# Residue by residue: a nanobody against a UPF0033 domain-containing protein

The target is a bacterial UPF0033 domain-containing protein.

Target sequence: MTPPIDRASLVPGATVDFEDMGCGDLAIALMDAMKPLQPGQILKVRALDSGAVEDIPAWCRMRGHALLLSPDEQDREHYYIQKGA

Starting nanobody, numbered sequentially from its first residue: QVQLQESGGGLVQAGDSLRLSCAASGRTSNLKVYGWFRQAPGKEREFVAGIYWDSGRTHYADFVKGRFTISRDNVKNTVYLQMNSLKPEDTAVYYCAATYSIDGPRRPRFYAYWGQGTQVTVSS

In silico complex, binder last:
Amino acid sequence: MTPPIDRASLVPGATVDFEDMGCGDLAIALMDAMKPLQPGQILKVRALDSGAVEDIPAWCRMRGHALLLSPDEQDREHYYIQKGA
Amino acid sequence: QVQLQESGGGLVQAGDSLRLSCAASGRTSNLKVYGWFRQAPGKEREFVAGIYWDSGRTHYADFVKGRFTISRDNVKNTVYLQMNSLKPEDTAVYYCAATYSIDGPRRPRFYAYWGQGTQVTVSS
């Protein structure tokens, strides 16, 4: 059983705001936003599109990134994505 | 992707003005920040000015001291750097950059897209 991720311990390497950007553009923008990061660094993403709750986890699986946190009661708009190798 | 093309550089005398332009094309929707950076020979690339696209809010390096103004044209999808009272110390290649990042406009590492640069040379 892994310990819960402490949101306060996550230090983003970059923070991006995509607003309500749609799914096709979202995947490309995520790819571009990850480019300056090193493996292990965290991208904090604000994404408001209704499809993002499905699209971002799928994108992370496809690209080999770890989705550390999704929007929740404490933060309804942000995803924390750790860059994979 | 996003492509940035600078123009407007050149050779001028101290005290002159120049206006640099940066035309953005490609998938530019939702880019949050554009910045101007410069790099003189033997020096690190340094922040000059930045603009938040949606609000028009601007930030300047301390050495600018009111001499330069960054602005934007939403219709042309273009960012400008008006440079007044130019000094020989302003001689550098000037780069336009753009990013989705909101971590602030000053650090080059937060910018995903960069132009090829335009040379500005200020003779005494």

Both the structures and the binding outcomes described here were computed from models of the target and binder together; none of them was measured.

## Position 27 and the end of CDR3

The first variant carried two mutations, R to H at position 27 in CDR1 and Y to M at position 113 near the end of CDR3. The reference was the starting design itself, and the model gave no dependable placement for it on the target, so what R27 and Y113 touched could not be said. The variant was expected to be a weaker binder, and the reference stayed unchanged. H27 and M113 had no trustworthy contacts either, so the model offers no structural reason for the drop.

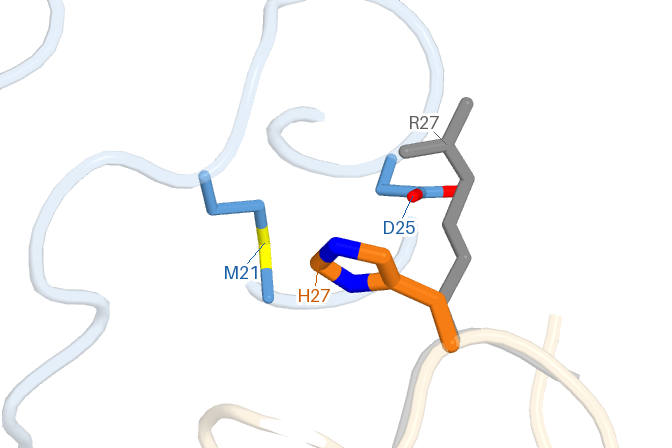
R to H at position 27, with the old side chain in gray, the new one in orange and target residues M21 and D25 in blue; the old binder is laid onto the new pose. Only one of the repeated predictions is pictured each time, with dashes for its possible hydrogen bonds; the text goes by what most predictions agree on, which may be fewer bonds.

Two CDR3 mutations made up the next variant: R to E at position 109 and A to F at position 112. The old contacts of R109 and A112 were unknown, again for want of a reliable pose. Predicted affinity was higher, and both mutations were carried into a new reference. This complex could be read. F112 lay against V16, D32 and A33 of the target, while E109 only grazed the target's P36. A likely contributor is the large, greasy ring of F112, which can cover V16 and A33 in a way a small alanine cannot. How much E109 added is unknown, because the two mutations came together.

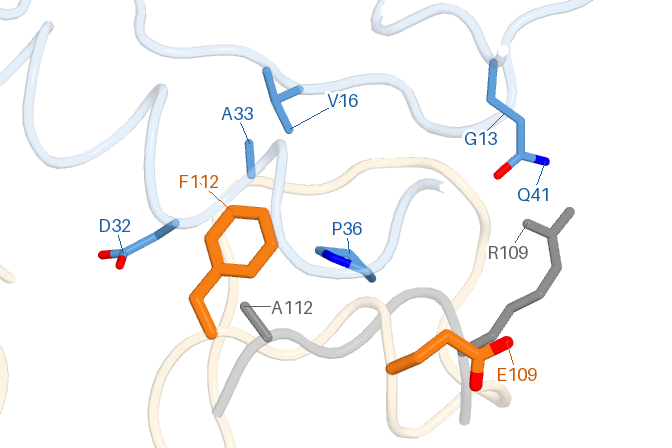
A to F at position 112 and R to E at position 109, near target residues V16, D32, A33 and P36.

## CDR1 and the target's strand and loop

Next came N to L at position 30 in CDR1, together with F to Q at position 112. In the reference, the side chain of N30 made a hydrogen bond to the backbone of the target's F18, and F112 covered V16, D32 and A33. The variant was expected to be a much weaker binder, so the reference was kept. The model no longer placed the binder with any confidence, and no new contacts could be assigned. Both changes swapped character: leucine cannot make N30's hydrogen bond, and polar glutamine is a poorer match than phenylalanine for a greasy patch. Either loss, or both, may explain the result.

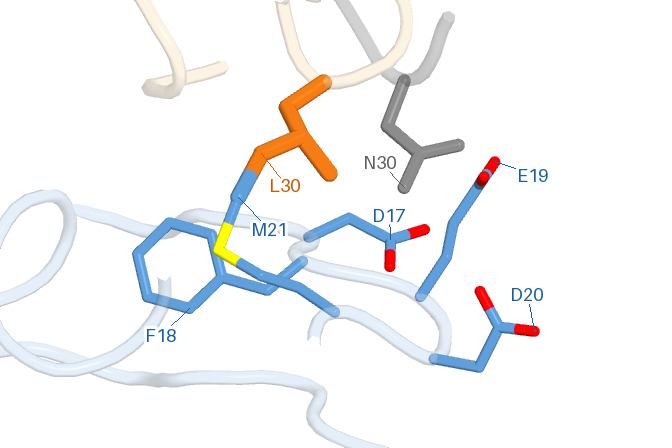
N to L at position 30, near target residues F18, E19 and D20.

The following variant combined K to E at position 32 in CDR1 with S to G at position 101 in CDR3. K32 sat between two acidic target residues, D17 and E19, and formed salt bridges with both. The side chain of S101 made a hydrogen bond to the backbone of T15. Predicted affinity fell sharply, and the reference did not change. Neither E32 nor G101 could be placed reliably. The probable problem at position 32 is charge, since a glutamate there would face D17 and E19 with the same negative sign. Glycine also has no side chain to replace the serine's hydrogen bond, so its share of the damage can't be ruled out.

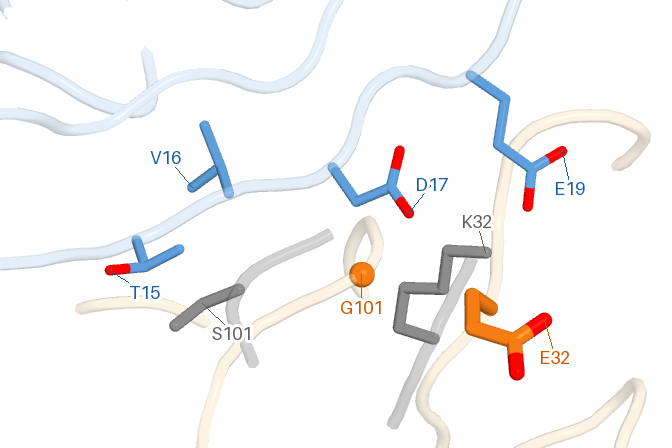
K to E at position 32 and S to G at position 101, near target residues T15, D17 and E19.

## Y100 and its surroundings

One variant changed Y to L at position 100 and Y to G at position 113, both in CDR3. Y100 was a busy residue: its ring rested on the target's F18, M21 and A29, and its backbone hydrogen-bonded with the backbone of D17. Y113 made only slight contact with D32. The pair was expected to reduce affinity by a large margin, and the reference held. The predicted complex lost its definition, leaving no contacts to compare. Leucine is greasy but lacks an aromatic ring, which may matter beside F18 and M21. The loss of Y113's small contact came at the same time, so the blame can't be assigned cleanly.

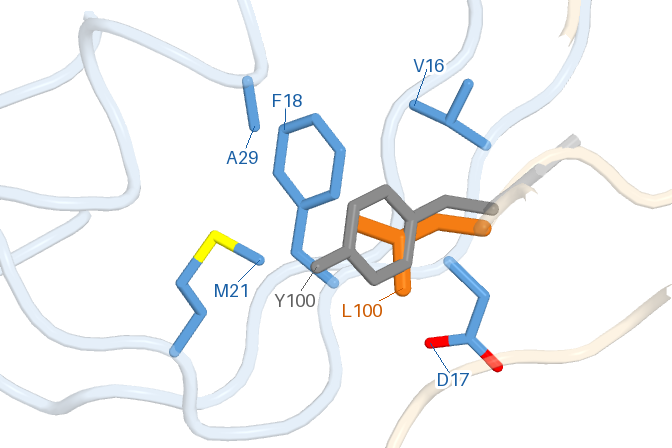
Y to L at position 100, near target residues D17, F18, M21 and A29.

Position 30 was changed again, this time N to S, alongside F to A at position 112. N30 still held its side-chain hydrogen bond to the backbone of F18, and F112 still lay over V16, D32 and A33. This variant was expected to be a far weaker binder, and neither mutation was kept. No reliable arrangement came out of the model. Serine is polar but shorter than asparagine, so it may not reach F18 as well. Alanine gives up nearly all of the phenylalanine's greasy surface. The two effects can't be separated here.

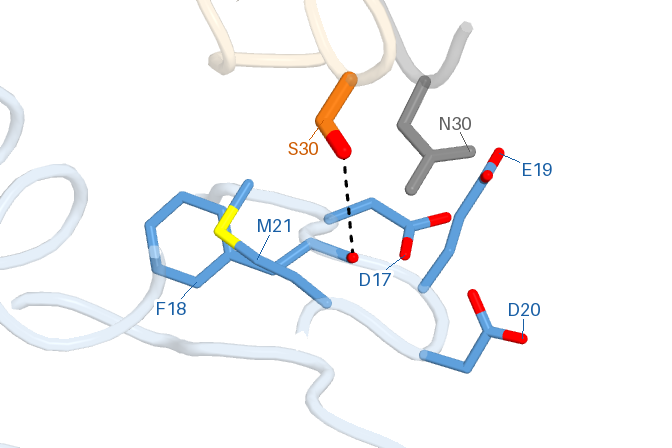
N to S at position 30, near target residues F18, E19 and D20.

Another variant paired Y to E at position 100 with E to D at position 109. As before, Y100 covered F18, M21 and A29 and shared a backbone hydrogen bond with D17, while E109 just brushed P36. Predicted affinity dropped steeply, and the reference stood. Neither new residue could be given a dependable position. The change at position 109 was mild, one acid for a shorter one. At position 100, a charged side chain replaced an aromatic one over a largely greasy surface and close to the acidic D17. That makes Y100E the likelier culprit, though the pairing leaves this unproven.

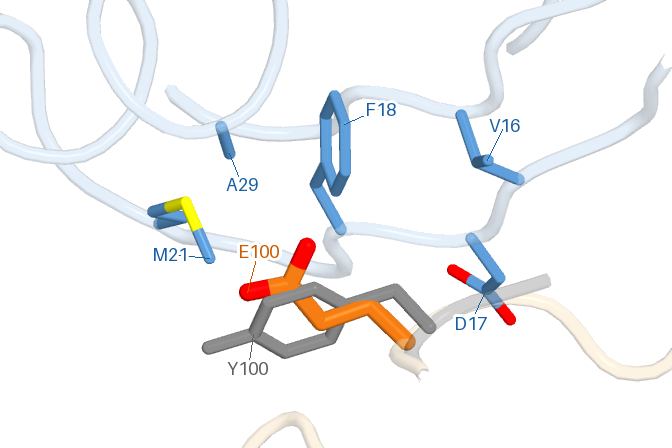
Y to E at position 100, near target residues D17, F18, M21 and A29, with the variant laid onto the earlier design's pose.

## F112 and the target's helix

The next variant changed R to K at position 27 and F to W at position 112. R27 lay against the target's D25 and formed a salt bridge with it; F112 covered V16, D32 and A33. The variant was expected to be a weaker binder, though not drastically so, and the reference was retained. Here the complex remained readable. K27 kept the contact and the salt bridge with D25, and W112 touched everything F112 had touched, plus F18 and A29. The contacts therefore don't explain the decline. More contact did not bring a better prediction.

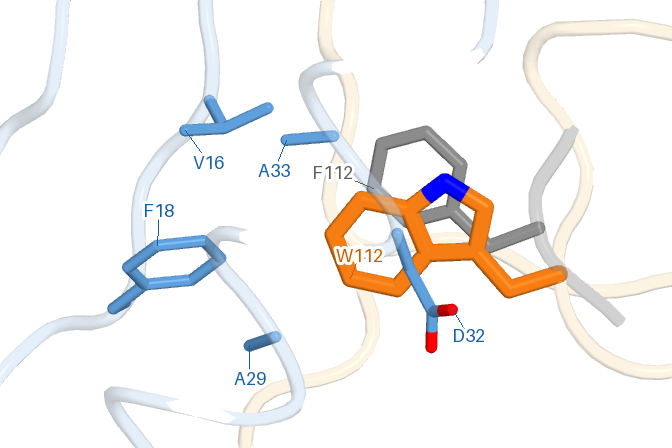
F to W at position 112, near target residues V16, F18, A29, D32 and A33.

D to N at position 103 was then combined with F to L at position 112. D103 lay along A14 and T15 and made a side-chain hydrogen bond to the backbone of T15, while F112 kept its place over V16, D32 and A33. Predicted affinity was lower, and the reference remained in place. N103 kept the hydrogen bond but lost its packing. L112 held on to A33, let go of V16 and D32, and picked up P36. Elsewhere, N30 gained a hydrogen bond to E19, which did not make up the difference. Leucine's smaller, non-aromatic side chain probably filled the space less well, but D103N may have contributed.

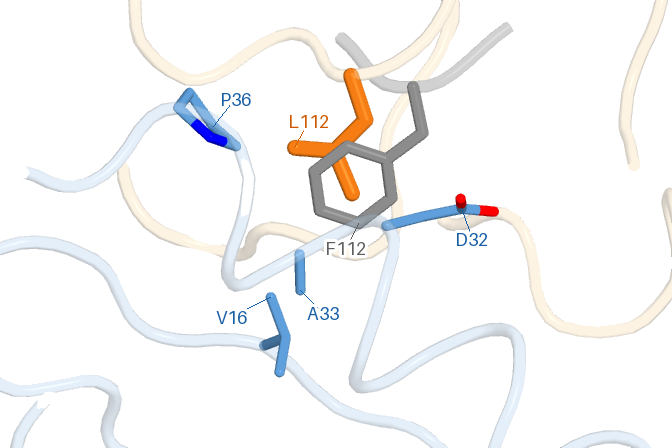
F to L at position 112, near target residues V16, D32, A33 and P36.

## CDR3 along the strand from T15 to D17

Two neighboring CDR3 residues changed in the next variant: S to V at position 101 and I to T at position 102. The side chain of S101 hydrogen-bonded to the backbone of T15. I102 lay on T15 and paired with it through a backbone hydrogen bond. The variant was expected to be a stronger binder, and both mutations became part of the reference. V101 traded the serine's hydrogen bond for packing on V16. T102 kept the backbone pairing, added a side-chain hydrogen bond to the backbone of T15, and touched D17. F110 also came to rest on L37. There were losses too: R27 kept its salt bridge but no longer packed on D25, D103 lost its hydrogen bond, and F112 moved off V16. A plausible reading is that valine suits greasy V16 and threonine suits the polar strand edge, but the two mutations were never separated.

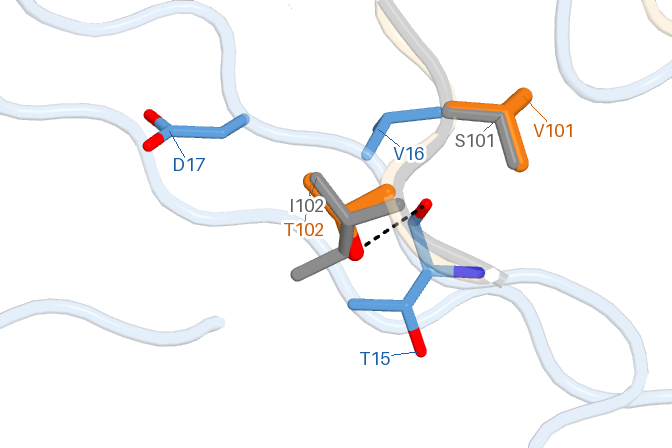
S to V at position 101 and I to T at position 102, near target residues T15, V16 and D17.

Next were N to Y at position 30 and D to G at position 103. N30 now touched E19 as well as hydrogen-bonding to the backbone of F18, and D103 had only a light contact with T15. The combination was expected to hurt badly, so the reference was left alone. Y30 spread over E19, D20 and M21 and formed a hydrogen bond to D20, but the bond to F18 was gone. G103 had no lasting contact with the target. The missing F18 bond is one possible cause. Gaining a larger contact area at position 30 was evidently not enough.

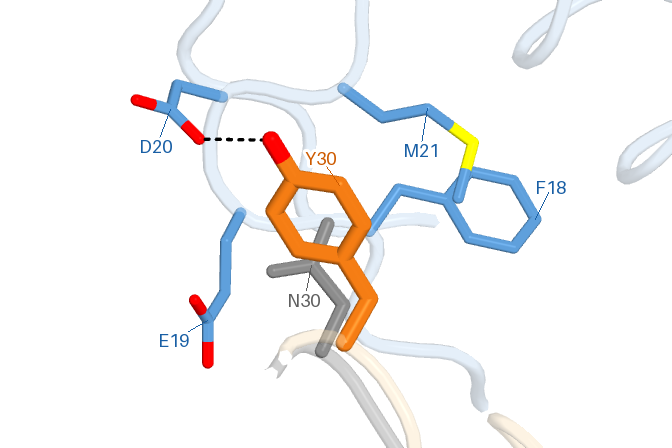
N to Y at position 30, near target residues F18, E19, D20 and M21.

Y to L at position 100 appeared again, now with E to F at position 109. Y100 still covered F18, M21 and A29 and kept its backbone hydrogen bond with D17. E109 by this point rested more firmly on P36. Predicted affinity fell a long way, and neither mutation was adopted. The model again failed to settle on a convincing complex. As with the earlier leucine, the loss of the aromatic ring is a reasonable suspect, and the new phenylalanine at position 109 cannot be cleared.

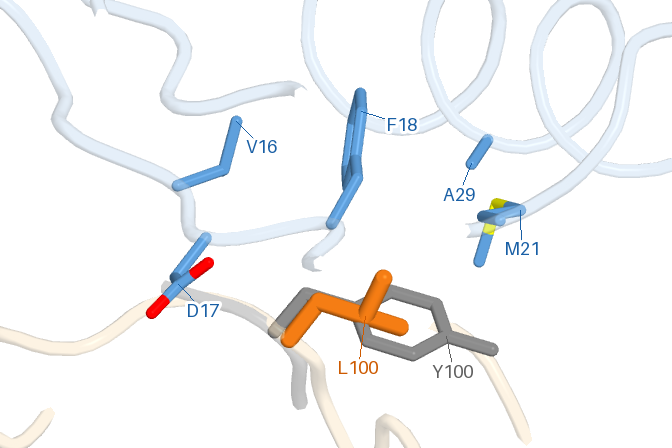
Y to L at position 100, near target residues D17, F18, M21 and A29.

## Position 109 and the target's P36

This variant joined R to Y at position 27 with E to R at position 109. R27 formed a salt bridge with D25, and E109 lay against P36. It was expected to be a much weaker binder, and the reference went on unaltered. Y27 hardly met D25, and the salt bridge was lost. R109 still lay against P36. Y100 gained a contact with V16, while F110 lost L37. Tyrosine carries no positive charge to pair with D25, which probably cost something. The reversed charge at position 109 could also have played a part that the contacts do not show.

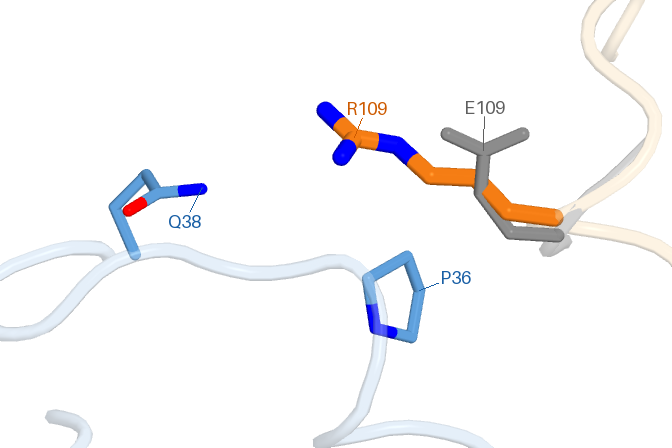
E to R at position 109, near target residues P36 and Q38.

E to R at position 109 then came back with a different partner, F to A at position 112. E109 rested on P36, and F112 on D32 and A33. The pair was expected to reduce affinity severely, and the reference was not replaced. No firm contacts could be read for R109 or A112. Alanine is too small to cover what phenylalanine covered, which offers a partial explanation, with the charge reversal next to it as a second candidate.

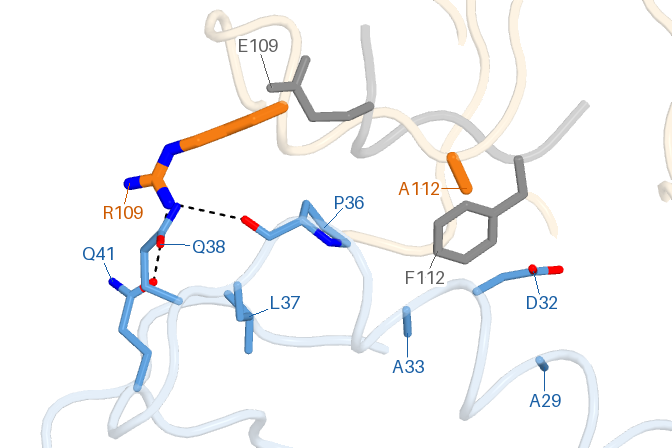
F to A at position 112 and E to R at position 109, near target residues D32, A33 and P36.

The next pair was Y to Q at position 100 and F to W at position 112. Y100 had its usual contacts with F18, M21 and A29 and its backbone bond with D17; F112 lay on D32 and A33. Predicted affinity was far lower, and the reference carried on. The binder's placement became uncertain, so neither Q100 nor W112 could be judged by its contacts. Glutamine is polar and has no ring, a poor replacement over a greasy surface. Since W112 had earlier kept a readable complex beside K27, Q100 is the stronger suspect, though not a proven one.

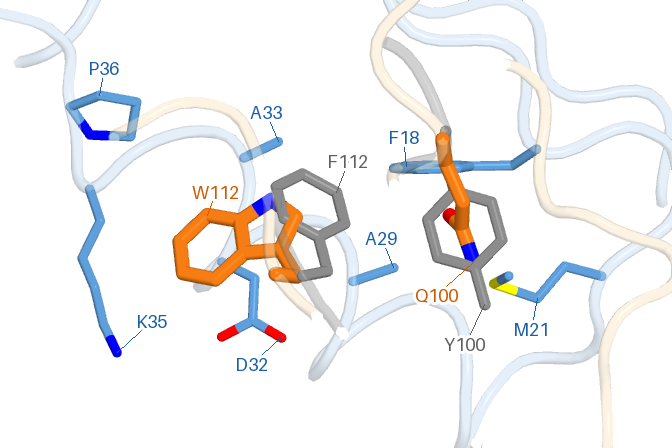
Y to Q at position 100 and F to W at position 112, near target residues F18, M21, A29, D32 and A33.

## CDR residues away from the target

V to I at position 33 in CDR1 was paired with G to L at position 104 in CDR3. Neither V33 nor G104 had a lasting contact with the target. The variant was expected to enhance affinity, and both mutations joined the reference. I33 and L104 did not touch the target either. The one recorded gain was elsewhere, where T102 came to rest on V16. That is a thin basis for an explanation, so the cause of the improvement is best left open.

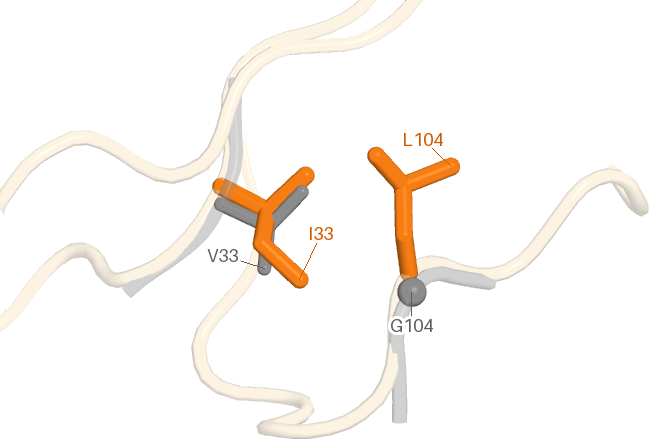
V to I at position 33 and G to L at position 104, with no target residue close enough to be drawn.

A further variant carried R to S at position 57 in CDR2 and P to A at position 108 in CDR3. Neither R57 nor P108 had a steady contact with the target. Predicted affinity was essentially unchanged, and the reference was kept. S57 and A108 made no steady contact either, which fits the flat result.

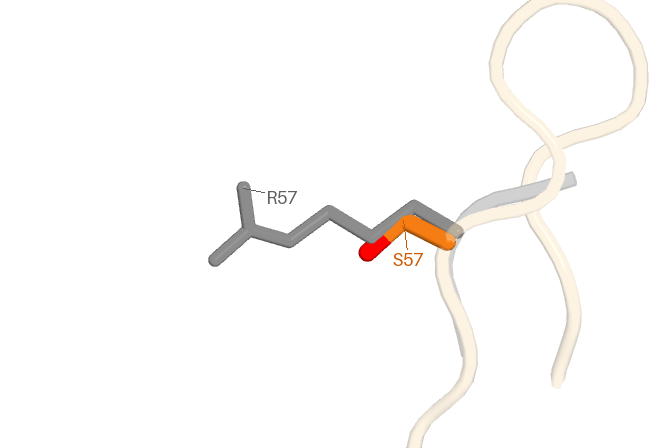
R to S at position 57, with no target residue close enough to be drawn.

## F110 and the target's loop at L37

This variant changed R to N at position 27 and F to I at position 110. R27 held its salt bridge with D25, and F110 lay in a greasy spot formed by A14, P36 and L37. Predicted affinity fell steeply, and the reference was unchanged. The model gave no dependable pose for the variant. Asparagine has no charge to offer D25, and isoleucine, though greasy, lacks the flat ring of phenylalanine. Either change could have done the harm.

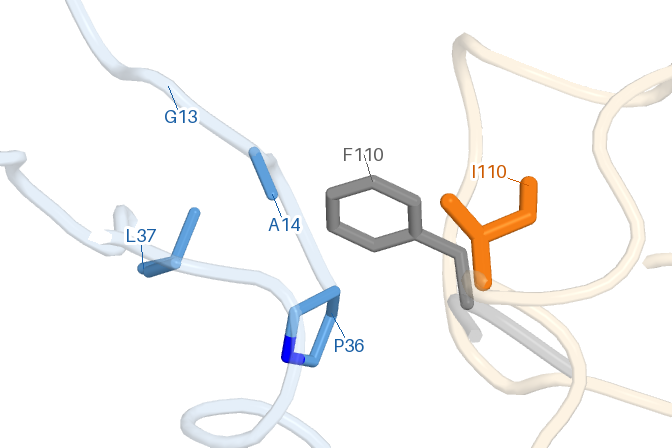
F to I at position 110, near target residues A14, P36 and L37.

## The final design

The overall best was the reference that had taken up I33 and L104. It differs from the starting nanobody by six mutations: V33I, S101V, I102T, G104L, R109E and A112F. It is expected to be a far stronger binder than the start, and its modeled interface is held with moderate confidence.

Final nanobody: QVQLQESGGGLVQAGDSLRLSCAASGRTSNLKIYGWFRQAPGKEREFVAGIYWDSGRTHYADFVKGRFTISRDNVKNTVYLQMNSLKPEDTAVYYCAATYVTDLPRRPEFYFYWGQGTQVTVSS

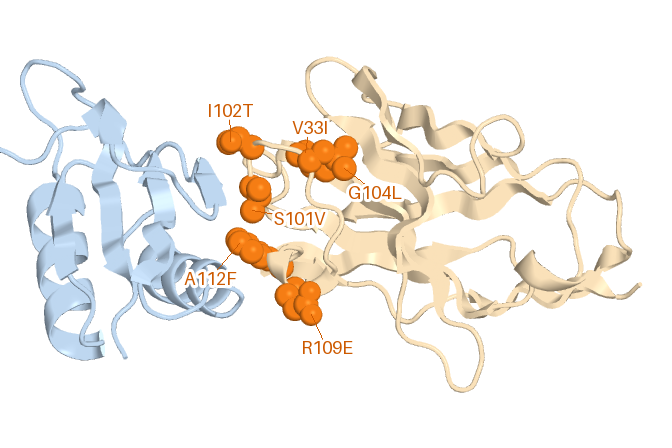
The whole final complex, with the target in pale blue, the binder in pale orange, and the side chains that differ from the start as orange spheres.

## What this target wants from a binder

The predictions favor a binder that answers two features of this target: an acidic rim and a greasy patch.

For the rim, they favor positive charge in CDR1. K32 pairs with D17 and E19, and R27 pairs with D25. Uncharged residues at position 27 went with large predicted losses, while lysine, which kept the salt bridge, went with a smaller one. An acid at position 32 looks like something to avoid. At position 30, asparagine is favored for its hydrogen bond to the backbone of F18; leucine, serine and tyrosine all came with large losses.

For the patch, they favor aromatic rings in CDR3. Y100 covers V16, F18, M21 and A29, and every variant that replaced it, with leucine, glutamate or glutamine, was predicted to be far weaker. F112 suits V16, D32 and A33 better than anything else seen there, whether smaller, polar or larger. F110 fills the spot at A14, P36 and L37, though its one replacement was made together with a change at position 27.

Along the strand, V101 against V16 and T102 bonded to T15 are favored as a pair. Glutamate is the preferred choice at position 109, beside P36, but its own contribution was never isolated. The gain from I33 and L104 is real only in the predictions and has no clear contact behind it.

Nearly every variant changed two positions at once, so these preferences are strongest where a position gave the same answer with several different partners, as Y100 did.